Client: The target is archaeal Ribonuclease P protein component 4: MSQKLAEERIRILFEEAEKRPQYAERYLKLAEKIGMRTEISIPRDLEKKYCSECYTVLRPGDNCKVRINSKNKIVEYKCLECGNTARHGYQ

The starting nanobody, numbered sequentially, is: EVQLVESGGGLVQAGGSLGLSCSASGLTSRLYRSGWYRQAPGKQREFVARIKWDGRTAYADTVKGRFTISRDNAKNTVYLQMNSLKPEDTAVYYCSSYDEDFNKYWGQGTLVTVSS

Co-folded model of the target and the binder:
Amino acid sequence: MSQKLAEERIRILFEEAEKRPQYAERYLKLAEKIGMRTEISIPRDLEKKYCSECYTVLRPGDNCKVRINSKNKIVEYKCLECGNTARHGYQ
Amino acid sequence: EVQLVESGGGLVQAGGSLGLSCSASGLTSRLYRSGWYRQAPGKQREFVARIKWDGRTAYADTVKGRFTISRDNAKNTVYLQMNSLKPEDTAVYYCSSYDEDFNKYWGQGTLVTVSS
Repeated sequence: MSQKLAEERIRILFEEAEKRPQYAERYLKLAEKIGMRTEISIPRDLEKKYCSECYTVLRPGDNCKVRINSKNKIVEYKCLECGNTARHGYQ
Repeated sequence: EVQLVESGGGLVQAGGSLGLSCSASGLTSRLYRSGWYRQAPGKQREFVARIKWDGRTAYADTVKGRFTISRDNAKNTVYLQMNSLKPEDTAVYYCSSYDEDFNKYWGQGTLVTVSS
């Protein structure tokens, strides 16, 4: 499977997880497994969309708190379901 | 069978440094991710740091800038370098890993005591 096709499949799985949050854990784990098998990381824009500790789709302002650390050019996403915080560079 | 074994725990003065390692044996597939958790007496186990197969990391707010997680894939070993240690870092530190099928494994724990 090409890496472009694998990324397309990963993006579809993220879209399905957003539409059906009750199945999100299954879809997100499959997306990660596809990525590992094809040697591609979850795209950075999608990595912000879920908690990789509890496999919840993150909705800022609902189940996720977002903070900007402008000193270090980092955006922090805190999952309110399990308490995990992910840090991502911006710009 | 898969076994995770931590080592490197001990007594260290505040401000000091300590390195932990976690060796995995018995693996039939690659580890998807590995992490460190800790539990102080009378407290719940808390997340410390995680590293995924692609090298992406995450840290608890309480250890950012002081702790560094790393991995040696050839040795199936995960490391936690702990700098600028505080008495509040005193805990039993546990290694955990997930394999490709999301089976979770835990080590036995190694005690870290930070004296002031």

Consultant: All structures and outcomes here are computed predictions, untested by experiment.

Client: In the first round, how does the binder fare with Leu31→Arg, Ala58→Phe and Asp101→Gly together?

Consultant: It is predicted to fare far worse than the start, which remains the current lead. Asp101 in CDR3 has a salt bridge to target Lys33 that glycine cannot make, while Leu31 and Ala58 have little target contact. The variant has no reliable modelled placement, and no single mutation can be blamed.

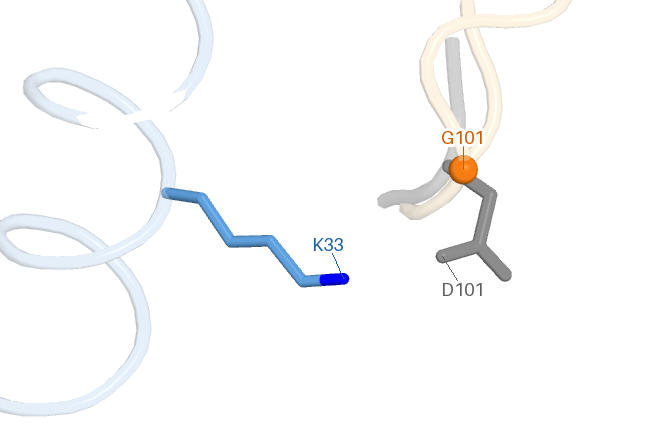
Asp101→Gly beside target Lys33, with the old side chain gray, the new one orange and target residues blue. These views use one predicted model apiece and draw its polar contacts as dashes; the text counts only contacts that most of the models share.

Client: How does binding shift with Tyr32→Leu in CDR1?

Consultant: Predicted binding shifts upward, making this the current lead. Tyrosine hydrogen-bonds to target Glu32 and packs against it and Met36; leucine keeps only the Met36 contact. A smaller, nonaromatic side chain may sit more easily against this helix.

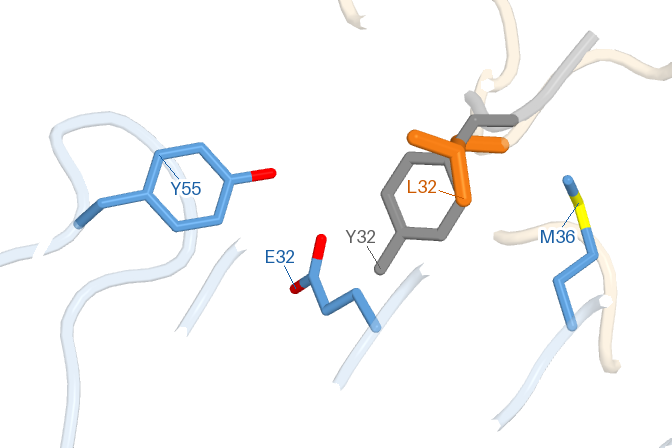
Tyr32→Leu with target Glu32, Met36 and Tyr55.

Client: Following Tyr59→Phe in CDR2, how does the binder compare?

Consultant: It is expected to bind comparably, so the lead stands. A backbone hydrogen bond to target Arg87 fades to a glancing contact, and the tyrosine hydroxyl appears dispensable.

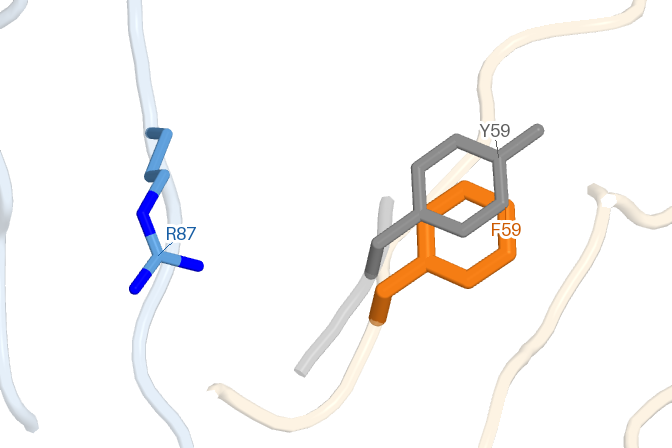
Tyr59→Phe with target Arg87.

Client: How does Arg56→Leu, also in CDR2, fare?

Consultant: Worse in the prediction, so it is dropped. Arginine forms a salt bridge with target Glu47, hydrogen-bonds to the Ile42 backbone and lies against Arg44 despite their like charges. Leucine, shorter and uncharged, holds none of these.

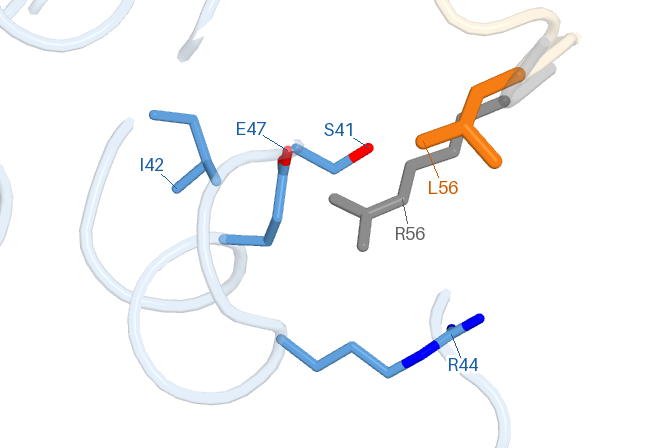
Arg56→Leu with target Ser41, Ile42, Arg44 and Glu47.

Client: Does binding shift with Trp53→Tyr in the same loop?

Consultant: Modelled binding shifts downward, and tryptophan stays. It covers target Gly35, Met36, Glu39, Ile40 and Ser41. Tyrosine's smaller ring packs against only Gly35 and Met36, and a new hydrogen bond to the Ile40 backbone apparently falls short of compensating in this design.

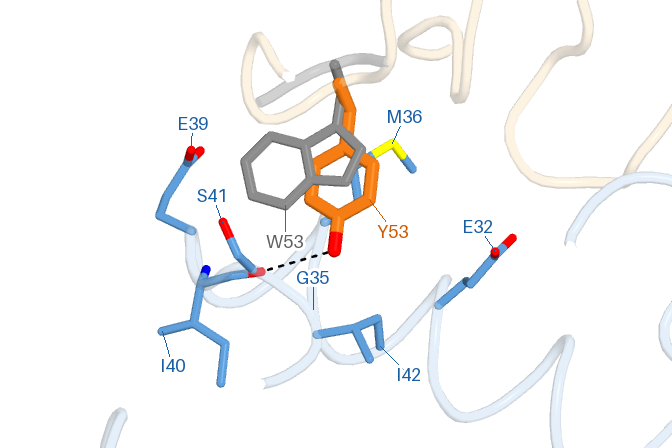
Trp53→Tyr with target Gly35, Met36, Glu39, Ile40 and Ser41.

Client: After Arg30→Tyr in CDR1, how does it compare?

Consultant: It is predicted to bind far worse, and the lead is unchanged. Arginine pairs with target Glu39, rests on Met36 and hydrogen-bonds to that residue's backbone. Tyrosine makes no lasting contact, though that alone may not explain the drop.

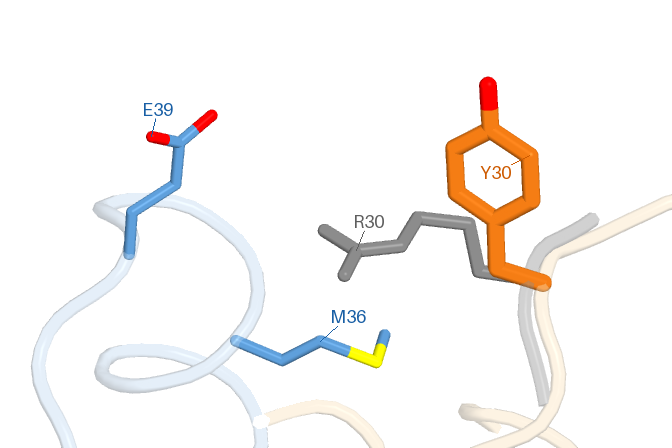
Arg30→Tyr with target Met36 and Glu39.

Client: How does Trp53→Ala fare?

Consultant: Far worse by prediction, so it is discarded. A methyl group cannot replace the ring spread over target Gly35, Met36 and the following loop, and the binder no longer settles into a dependable position. That suggests the ring is an anchor.

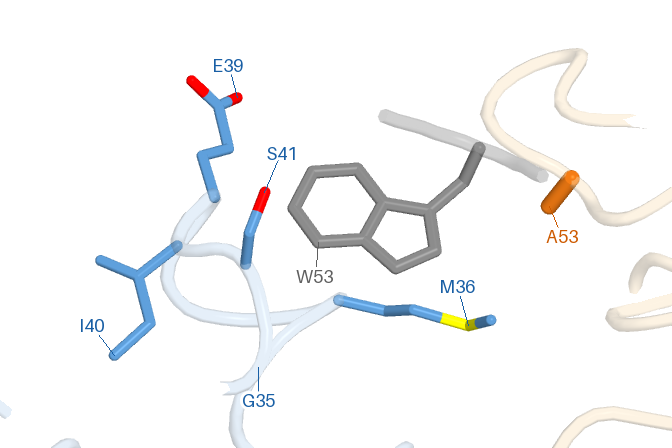
Trp53→Ala with target Gly35, Met36, Glu39, Ile40 and Ser41.

Client: What shift comes with Leu31→Ile, Lys52→Asn and Tyr98→Arg together?

Consultant: Computed binding shifts upward, and all three enter the current lead. Binder position 31 still just grazes target Met36, and Asn52 gives up lysine's salt bridge to target Glu47. In CDR3, Arg98 forms a salt bridge and a backbone hydrogen bond with target Glu53, which tyrosine hardly reaches. Binder Lys104 also pairs with Glu53, while binder Arg33 switches from it to target Glu32. Better charge pairing is plausible, but this round isolates no mutation.

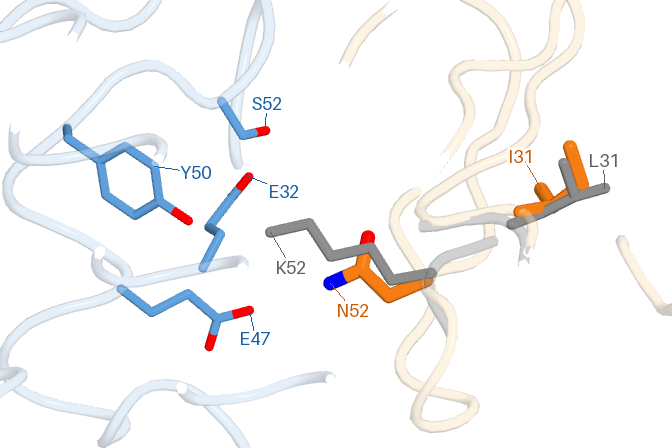
Lys52→Asn and Leu31→Ile with target Glu32, Glu47, Tyr50 and Ser52.

Client: Following Arg30→Gly, how does the binder compare?

Consultant: It is expected to bind comparably, so arginine stays. The salt bridge to target Glu39 and most contact with Met36 vanish, while binder Leu32 and Trp53 gain packing on target Glu32. Arginine seems dispensable here, so tyrosine's earlier cost may reflect a poorly accommodated ring.

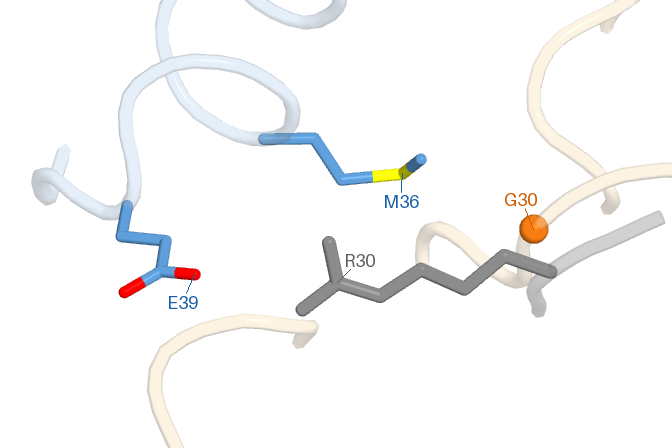
Arg30→Gly with target Met36 and Glu39.

Client: How does Phe102→Gln in CDR3 fare?

Consultant: It is predicted to fare worse and is not kept. Phenylalanine lies against target Lys29 and Tyr55, whereas glutamine retains only Lys29. A polar amide probably replaces the ring-to-ring contact poorly.

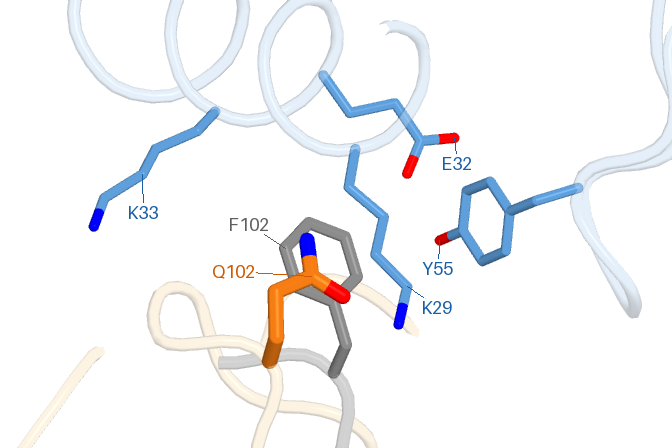
Phe102→Gln with target Lys29, Glu32, Lys33 and Tyr55.

Client: Does Trp53→Tyr shift binding on the current lead?

Consultant: Predicted binding barely shifts, so tryptophan remains. Tyrosine again trades packing on target Glu39 and Ile40 for a hydrogen bond to the Ile40 backbone. This time binder Leu32 gains contact with target Glu32, and binder Asp54 with target Ser41, which may offset the loss.

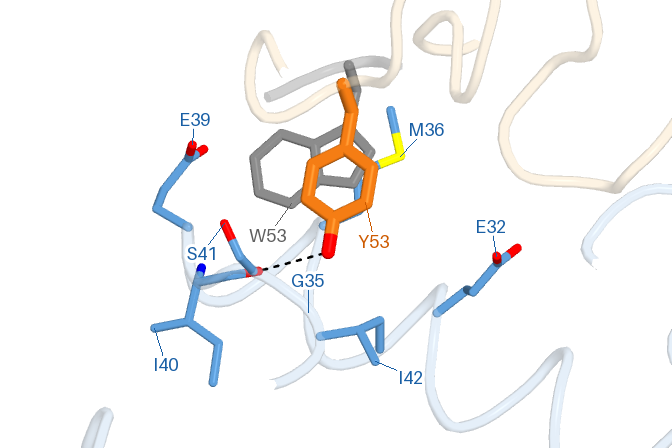
Trp53→Tyr with target Glu32, Gly35, Met36, Glu39 and Ile40.

Client: After Ala58→Asp in CDR2, how does it compare?

Consultant: It is predicted to bind better and becomes the current lead. Alanine has no consistent partner. Aspartate packs against target Ala86 and Arg87, making both a salt bridge and a backbone hydrogen bond with Arg87. Binder Phe47 and Arg50 also gain contacts along this strand, so the matched charge probably secures it, although binder Trp53 loses packing on target Glu39 and Ile40.

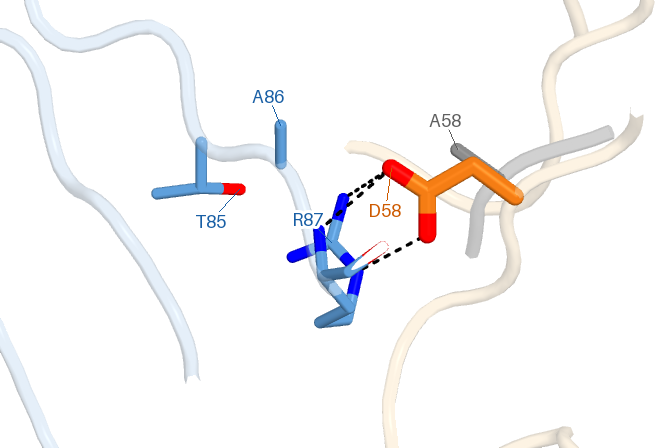
Ala58→Asp with target Thr85, Ala86 and Arg87.

Client: How does Arg56→Ser fare?

Consultant: Worse in the prediction, leaving the lead as it is. Serine loses arginine's hold on target Ser41, Ile42, Arg44 and Glu47. With both a small polar and a hydrophobic replacement falling short, length and positive charge likely matter.

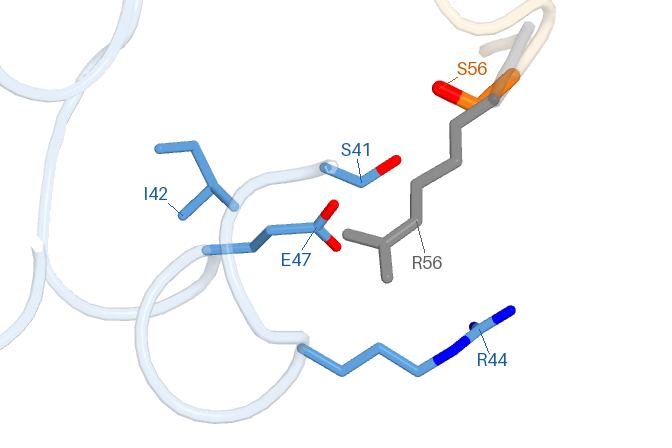
Arg56→Ser with target Ser41, Ile42, Arg44 and Glu47.

Client: How does binding shift with Leu32→Phe, Asp58→Thr and Phe102→Leu together?

Consultant: Modelled binding shifts far downward, and none is kept. Phe32 still touches target Glu32 and Met36, but Thr58 loses aspartate's contacts with Ala86 and Arg87, and Leu102 keeps Lys29 and Lys33 while losing Tyr55. This round cannot apportion the cost.

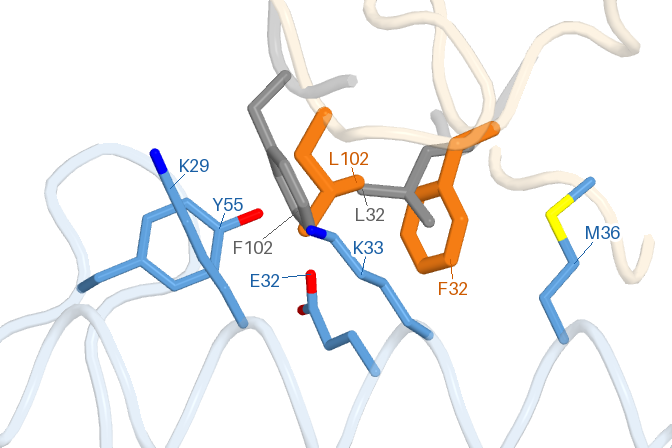
Phe102→Leu and Leu32→Phe with target Lys29, Glu32, Lys33, Met36 and Tyr55.

Client: Following Leu32→Arg, how does the binder compare?

Consultant: It is expected to bind comparably, so leucine stays. Arginine preserves the packing on target Glu32 and Met36 and adds a salt bridge to Glu32, but binder Asp101 loses its bridge to target Lys33. The two changes may cancel.

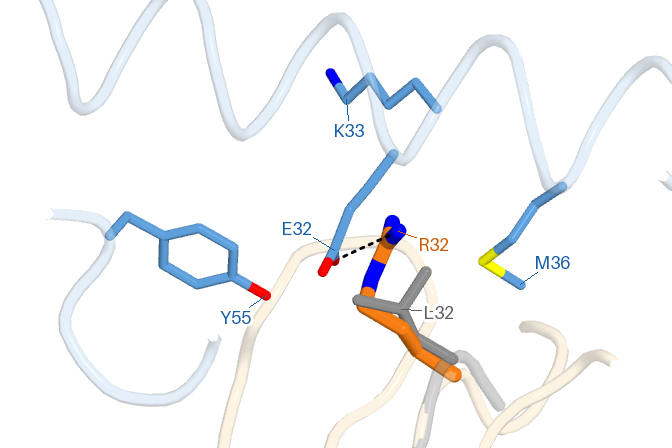
Leu32→Arg with target Glu32, Lys33, Met36 and Tyr55.

Client: How does Trp53→Tyr fare with Asp58 in place?

Consultant: About equally by prediction, and the lead holds. Both rings pack against target Gly35 and Met36 and hydrogen-bond to the Ile40 backbone. Tryptophan's extra reach to target Glu32 and Ile42 seems to add little here.

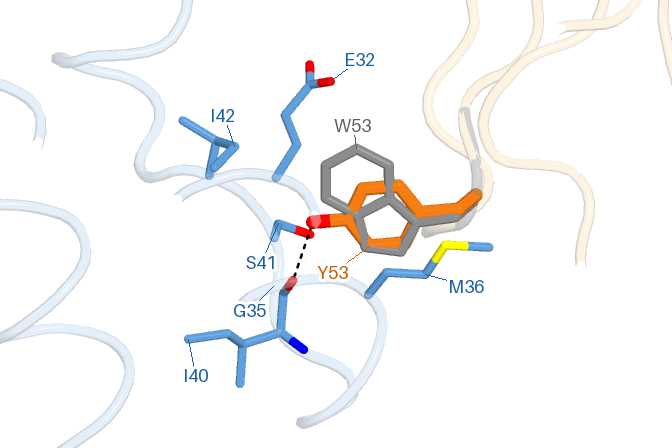
Trp53→Tyr with target Glu32, Gly35, Met36, Ile40 and Ile42.

Client: What shift comes with Leu32→Phe alone?

Consultant: Predicted binding shifts far downward, so it is rejected. Phenylalanine keeps target Met36 but loses Glu32, and binder Arg30, Phe47 and Arg50 lose contacts too. A rigid ring may displace the binder, consistent with leucine beating tyrosine and flexible arginine being tolerated. This mutation could by itself account for the drop when it accompanied Asp58→Thr and Phe102→Leu.

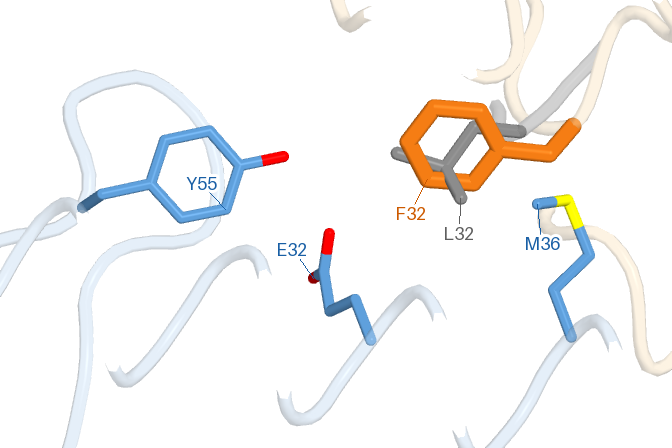
Leu32→Phe with target Glu32, Met36 and Tyr55.

Client: Which design is best overall?

Consultant: The one carrying Leu31→Ile, Tyr32→Leu, Lys52→Asn, Ala58→Asp and Tyr98→Arg. It is predicted to bind far better than the start, with a confidently modelled interface: EVQLVESGGGLVQAGGSLGLSCSASGLTSRILRSGWYRQAPGKQREFVARINWDGRTDYADTVKGRFTISRDNAKNTVYLQMNSLKPEDTAVYYCSSRDEDFNKYWGQGTLVTVSS

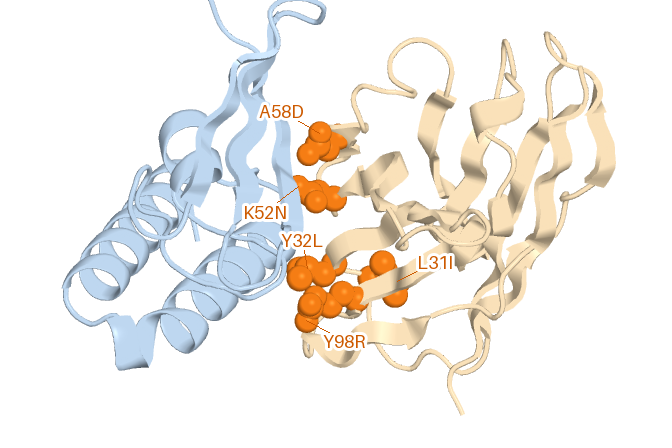
The final complex, with the target pale blue, the binder pale orange and side chains that differ from the start as orange spheres.

Client: What does this target want from a binder?

Consultant: The predictions favor a large aromatic at binder position 53 over target Gly35 and Met36, with tryptophan the most consistent choice. Beside it, position 32 suits leucine or flexible arginine, and Phe102 supplies a ring against target Lys29 and Tyr55.

They also favor matched charges around that packing: binder Arg56 for target Glu47, and binder Asp58 for target Arg87. Binder Arg98 and Asp101 pair with target Glu53 and Lys33 respectively, though neither is tested alone.

The changes they disfavor are aromatics at binder position 32, tyrosine at 30, alanine at 53, shorter uncharged residues at 56 and glutamine at 102.